Mutations in a nanobody designed against bacterial dTTP/UTP pyrophosphatase

The target is a bacterial dTTP/UTP pyrophosphatase, with the sequence: MDSVVPRIVLASSSPRRKMLLHQLDIPFDIRVSEIDETIQGDIPAEEFARRLAFEKAEAIARSLTDTIVIGADTIVVDERGILGKPQHEQEAFQMLQRLSGKVHRVITGVAVISTYLPQNALVNHETTQVKIAALSDRDIQCYIHTGEPLDKAGAYAIQGKGAMFVEWIHGCYNNVVGLPLFLLIRMLKNITHSTNMSCGHLLS

The starting nanobody, numbered sequentially along its chain, is: EVQLVESGGGLVQAGGSLGLSCSASGLIFEDSTFGWYRQAPGKQREFVARIISEYIISYADTVKGRFTISRDNAKNTVYLQMNSLKPEDTAVYYCSSVTRDGSDYWGQGTLVTVSS

All structures and binding changes described here are computed predictions, not measurements.

The first step puts glutamate in place of Arg100 in the binder's CDR3, and computed binding goes up. Arginine only grazes the target's Leu122, Asn124 and Asn190, whereas Glu100 hydrogen-bonds to Asn190 through its backbone. The new side chain may therefore help indirectly, by letting the loop settle. This variant becomes the current lead.

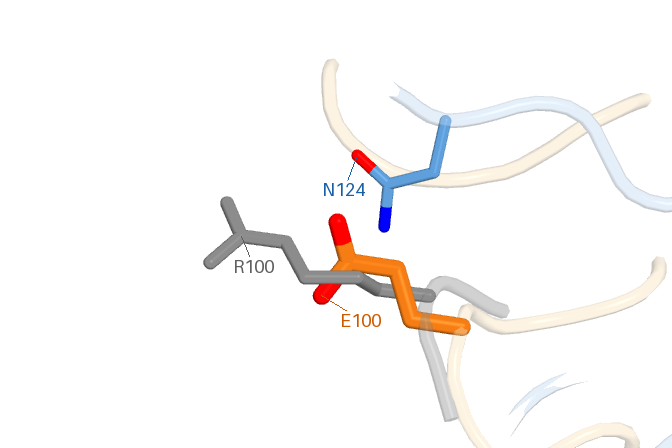
Glutamate in place of Arg100 near target Asn124, with the old side chain gray, the new one orange and the target blue. Only one of the repeated predictions is pictured each time, with dashes for its possible hydrogen bonds; the text goes by what most predictions agree on, which may be fewer bonds.

With lysine in place of Arg50 in CDR2, the binder is predicted to bind worse. Its arginine hydrogen-bonds to the backbone of target Gln119 and rests against Ala121, while lysine barely reaches this stretch. A positive charge alone appears insufficient, and the lead keeps arginine.

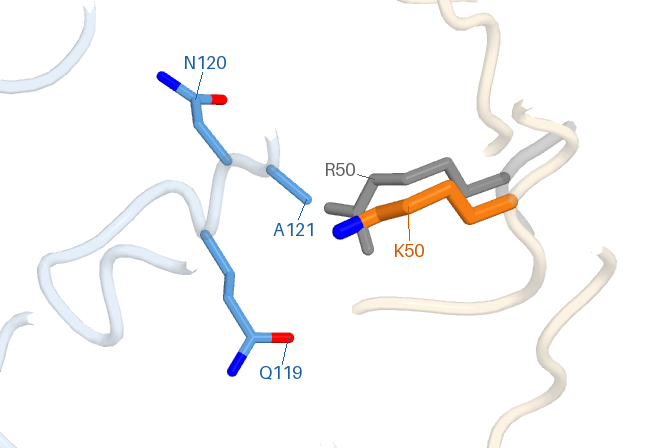
Lysine in place of binder Arg50, beside target Gln119, Asn120 and Ala121.

Leucine in place of the same Arg50 has a strongly negative predicted effect. It lies against target Phe54 but gives up both of arginine's contacts, which suggests that hydrophobic packing cannot replace a long, polar reach here.

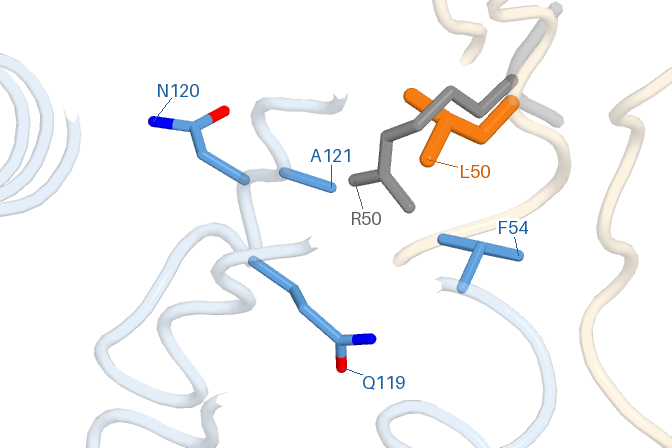
Leucine in place of binder Arg50, with target Phe54, Gln119, Asn120 and Ala121.

Computed binding goes down with threonine in place of Ser53 in CDR2. Both hydrogen-bond to target Glu47, and threonine also presses against it. The extra methyl group may crowd this polar contact, so serine stays.

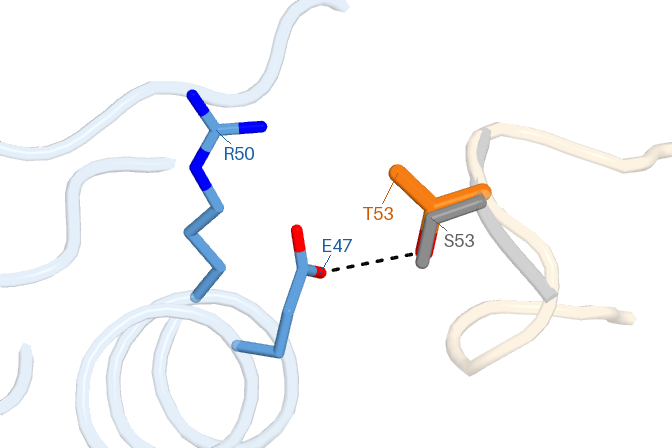
Threonine in place of Ser53, near target Glu47 and Arg50.

The next step combines aspartate in place of Ile52 with arginine in place of Ile56, and the variant is predicted to bind far worse. It has no reliable bound arrangement. In the current lead, Ile52 touches target Phe54 and Val123, and Ile56 lies against the target's Arg50, Arg51 and Phe54. Burying charges in this patch is probably costly, though the two mutations cannot be judged separately.

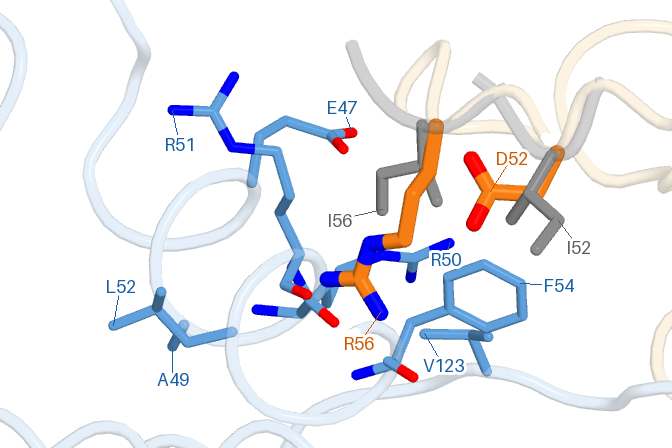
Aspartate in place of Ile52 and arginine in place of Ile56, overlaid on the earlier pose near target Arg50, Arg51, Phe54 and Val123.

For aspartate in place of Ser103 together with serine in place of Asp104, the predicted effect is positive. Ser103 has no stable contact, whereas Asp103 just reaches target His193. Position 104 still brushes Asn120 but no longer Ser194. Shifting the negative charge along CDR3 may suit the histidine, although such light contacts explain little. Both mutations enter the current lead.

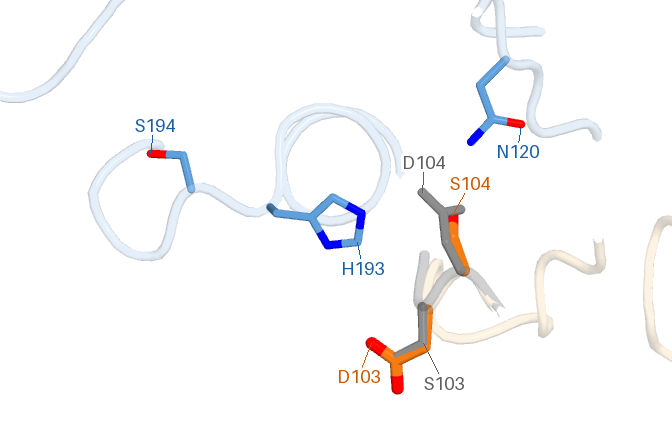
Aspartate in place of Ser103 and serine in place of Asp104, near target Asn120, His193 and Ser194.

Proline in place of Ile56, paired with alanine in place of Ser58, sends computed binding sharply down. The binder's placement becomes uncertain. Proline removes isoleucine's packing surface and constrains the backbone, while alanine lacks the hydroxyl with which Ser58, lying against target Phe54, bonds to Glu58. Either loss could contribute.

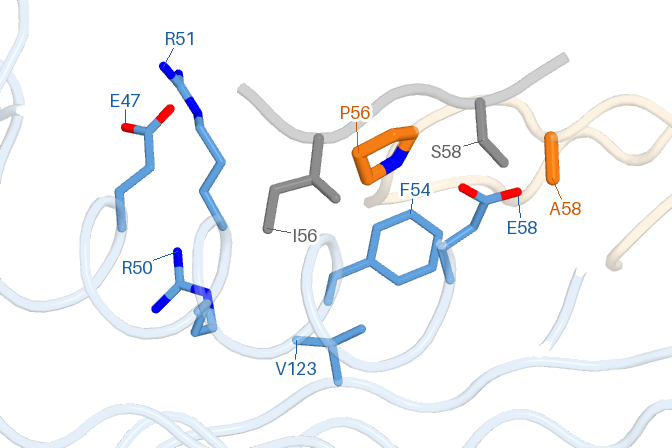
Proline in place of Ile56 and alanine in place of Ser58, with target Arg50, Arg51, Phe54 and Glu58.

Asparagine in place of Ser104 leaves computed binding essentially unchanged. Both small polar residues skim target Asn120, and asparagine adds only a faint touch on Ser194. The lead keeps serine.

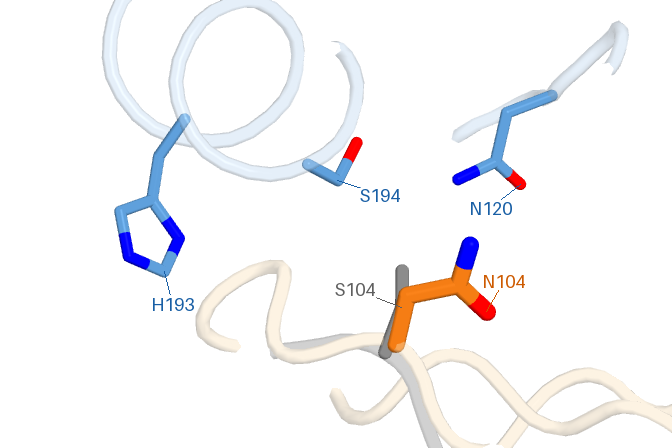
Asparagine in place of Ser104, near target Asn120, His193 and Ser194.

A variant with histidine in place of both Gly102 and Ser104 is predicted to bind worse. Light contacts become firmer: His102 sits against target Leu122 and Asn190, and His104 hydrogen-bonds to Asn120. However, the binder's Arg50 loses its bond to the Gln119 backbone, which may outweigh those additions. Neither histidine is kept.

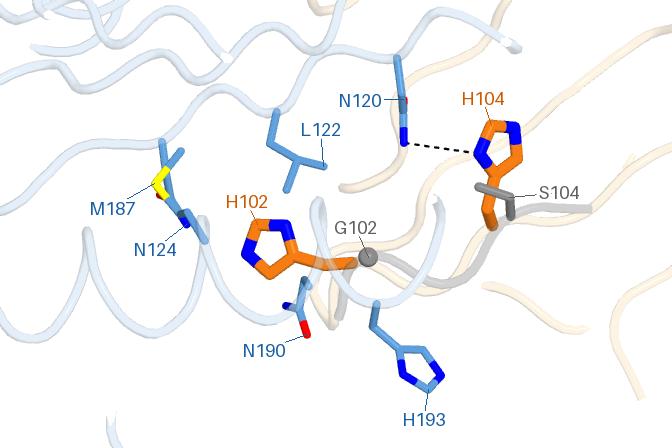
Histidines in place of Gly102 and Ser104, near target Asn120, Leu122 and Asn190.

When valine stands in place of Ile56, computed binding goes down. One carbon shorter, it retains target Arg51 and Phe54 but loses the target's Arg50. A new backbone hydrogen bond from binder Tyr55 to Arg51 does not make up the difference, so isoleucine appears to fill the site better.

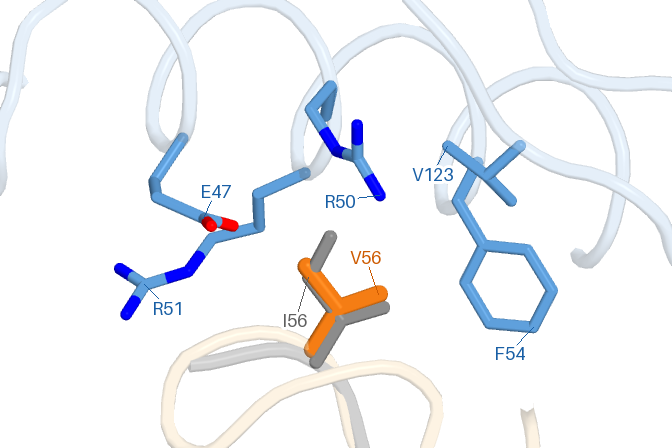
Valine in place of Ile56, against target Arg50, Arg51 and Phe54.

Another step brings together proline in place of Ile56, serine in place of Thr99 and aspartate in place of Gly102, with a strongly negative predicted effect. No dependable complex emerges. Thr99 and Gly102 only skirt target Leu122, and Gly102 also Asn190, so the well-packed Ile56 is the likeliest loss, though it is not isolated here.

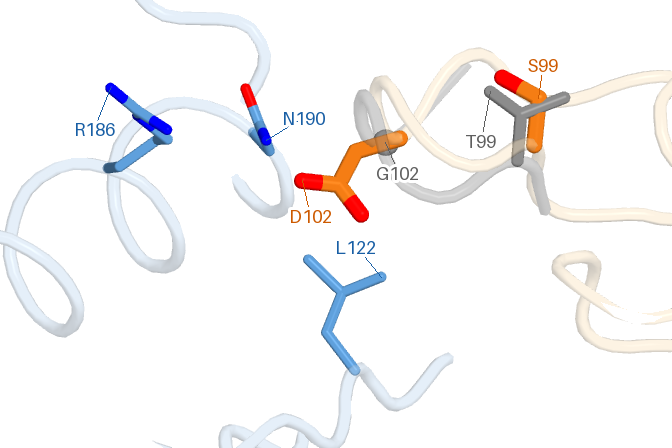
Serine in place of Thr99 and aspartate in place of Gly102, overlaid on the earlier pose near target Leu122, Arg186 and Asn190.

With threonine in place of both Ser32 and Ser53, the binder is predicted to bind worse. Position 32, in CDR1, has no lasting target contact in either form. Thr53 again bonds to and presses on target Glu47, consistent with its earlier cost on its own.

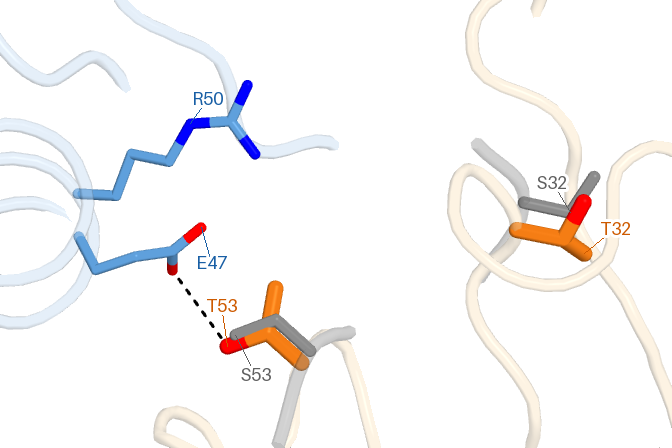
Threonines in place of Ser32 and Ser53, with target Glu47 and Arg50.

Computed binding goes far down with tyrosine in place of binder Arg50 and glutamate in place of Ile56. The variant finds no convincing position on the target. It gives up arginine's contacts with target Gln119, Asn120 and Ala121 along with isoleucine's packing. Glutamate might seem suited to the two nearby target arginines, but they probably offer isoleucine their nonpolar stems, not their charged tips.

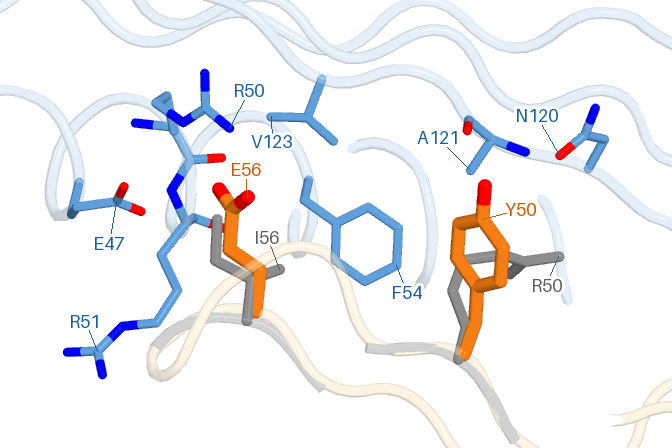
Tyrosine in place of binder Arg50 and glutamate in place of Ile56, overlaid on the earlier pose near target Arg50, Arg51, Phe54, Asn120 and Ala121.

The predicted effect of phenylalanine in place of Tyr55 is neutral. Either ring rests on target Ile43, Pro44 and Glu47, so the hydroxyl seems dispensable. Tyrosine remains in the current lead.

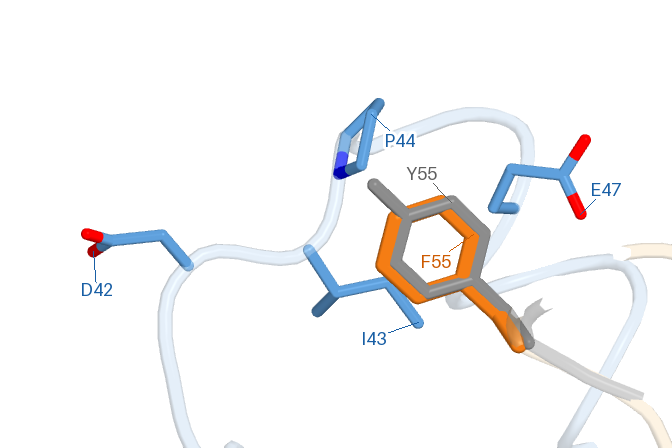
Phenylalanine in place of Tyr55, beside target Asp42, Ile43, Pro44 and Glu47.

Tyrosine in place of binder Arg50, this time with valine in place of Ile56, is predicted to bind much worse. Tyr50 touches target Phe54 and hydrogen-bonds to the backbone from Gln119 to Ala121. Binder Val98 also gains packing on Leu122, and Ser104 a bond to Ser194, while Val56 again misses the target's Arg50. The drop exceeds that for valine alone, suggesting a cost of tyrosine that its contacts do not explain.

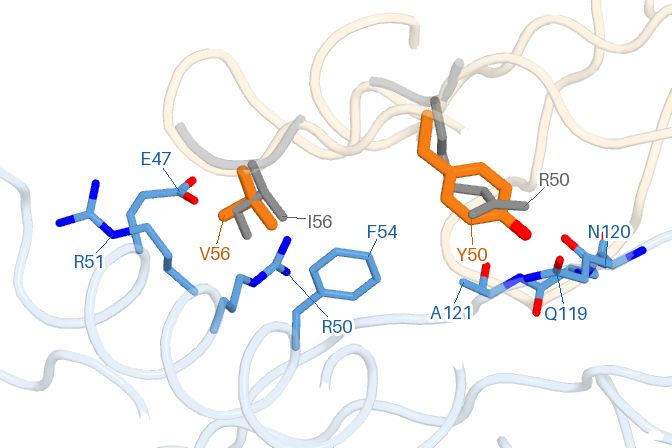
Tyrosine in place of binder Arg50 and valine in place of Ile56, with target Arg50, Arg51, Phe54, Gln119, Asn120 and Ala121.

Aspartate in place of Glu100 plus leucine in place of Gly102 makes no appreciable difference to computed binding. Position 100 loses what is by now a light touch on target Asn190, while Leu102 nestles against Arg186 and Asn190 and bonds to the latter through its backbone. Binder Ser58 and Asp101 lose their bonds to Glu58 and Asn190, respectively. Gains and losses may cancel, and the lead is unchanged.

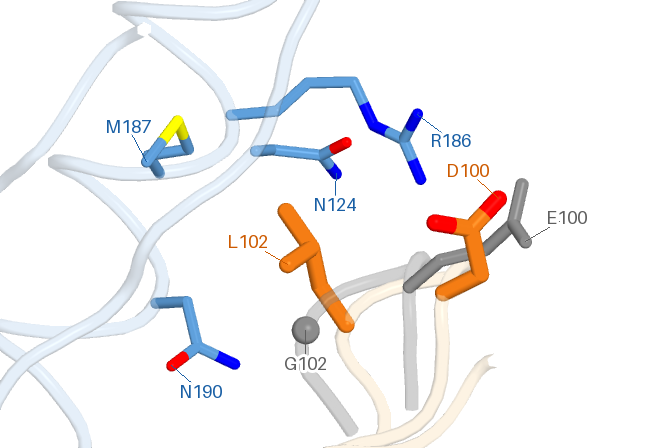
Aspartate in place of Glu100 and leucine in place of Gly102 near target Arg186 and Asn190, with the old binder overlaid on the new pose.

With methionine in place of Val98 and tyrosine in place of both Thr99 and Gly102, computed binding holds about level. Met98 packs against target Leu122, which valine only grazes, but the tyrosines make little or no contact and binder Ser58 loses its bond to Glu58. None of the three is retained.

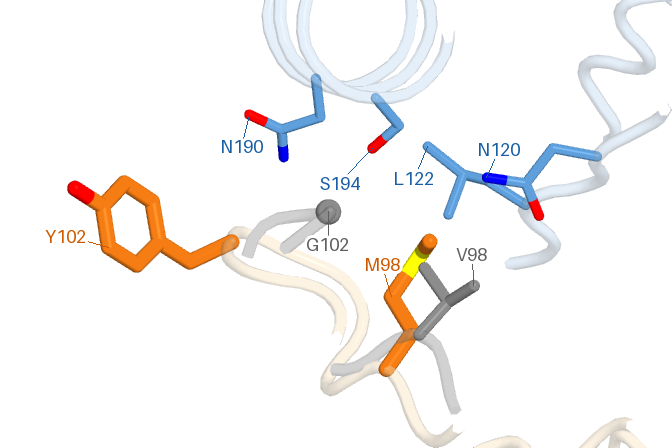
Methionine in place of Val98 and tyrosine in place of Gly102, near target Asn120, Leu122 and Asn190.

A variant carrying serine in place of Glu30, leucine in place of Val98 and asparagine in place of Ser104 is predicted to bind better. The longer Leu98 fits against target Asn120 and Leu122, position 30 stays out of steady contact, and Asn104 remains peripheral. Binder Tyr37 and Asp103 gain hydrogen bonds to Asn120 and His193, respectively, while Asp101 loses its bond to Asn190. Since Asn104 alone is neutral, leucine is a plausible contributor, but it is not tested separately. All three mutations are kept.

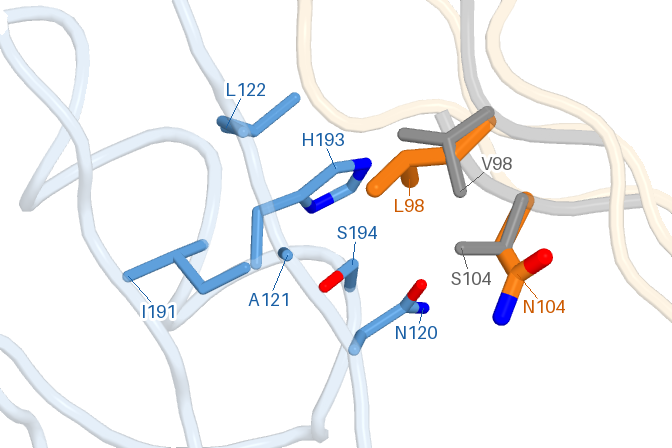
Leucine in place of Val98 and asparagine in place of Ser104, near target Asn120, Leu122, His193 and Ser194.

This variant is the best overall and is predicted to bind far better than the starting nanobody, with a confidently modelled interface. It carries Ser30, Leu98, Glu100, Asp103 and Asn104, and its sequence is: EVQLVESGGGLVQAGGSLGLSCSASGLIFSDSTFGWYRQAPGKQREFVARIISEYIISYADTVKGRFTISRDNAKNTVYLQMNSLKPEDTAVYYCSSLTEDGDNYWGQGTLVTVSS

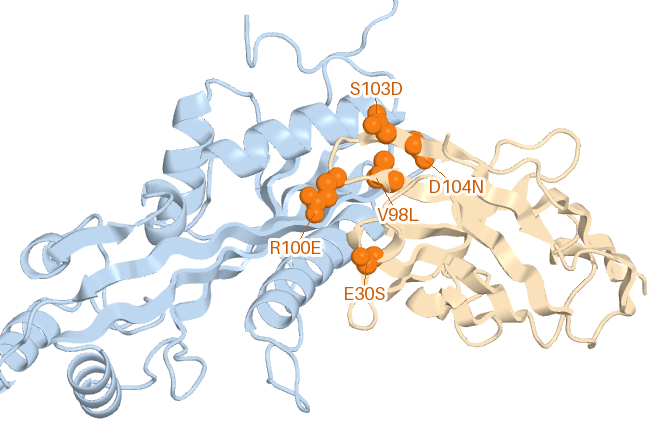
The final complex, with the target pale blue, the binder pale orange and side chains that differ from the start as orange spheres.

Against this target, the predictions favor keeping CDR2 intact: isoleucines at binder positions 52 and 56 around target Phe54, serine at 53 for Glu47, an aromatic ring at 55 over Ile43 and Pro44, and arginine at 50 reaching the Gln119 backbone. Binder Ser58 bonds to target Glu58, although some variants lose that bond at no net predicted cost. In the framework, Tyr37, Phe47 and Trp106 cover the target's Pro118 to Asn120 and Asp61 forms a salt bridge with Arg62, but these positions are untested.

CDR3 offers more room for change. There the predictions favor glutamate over arginine at 100 and, as parts of combined mutations, leucine at 98 against target Leu122, aspartate at 103 near His193 and a small, neutral polar residue at 104. They disfavor replacing binder Arg50, enlarging Ser53, shortening Ile56, and combinations that bring charge or proline into the isoleucine patch. Added contacts alone do not ensure better predicted binding, especially when those of CDR2 are disturbed.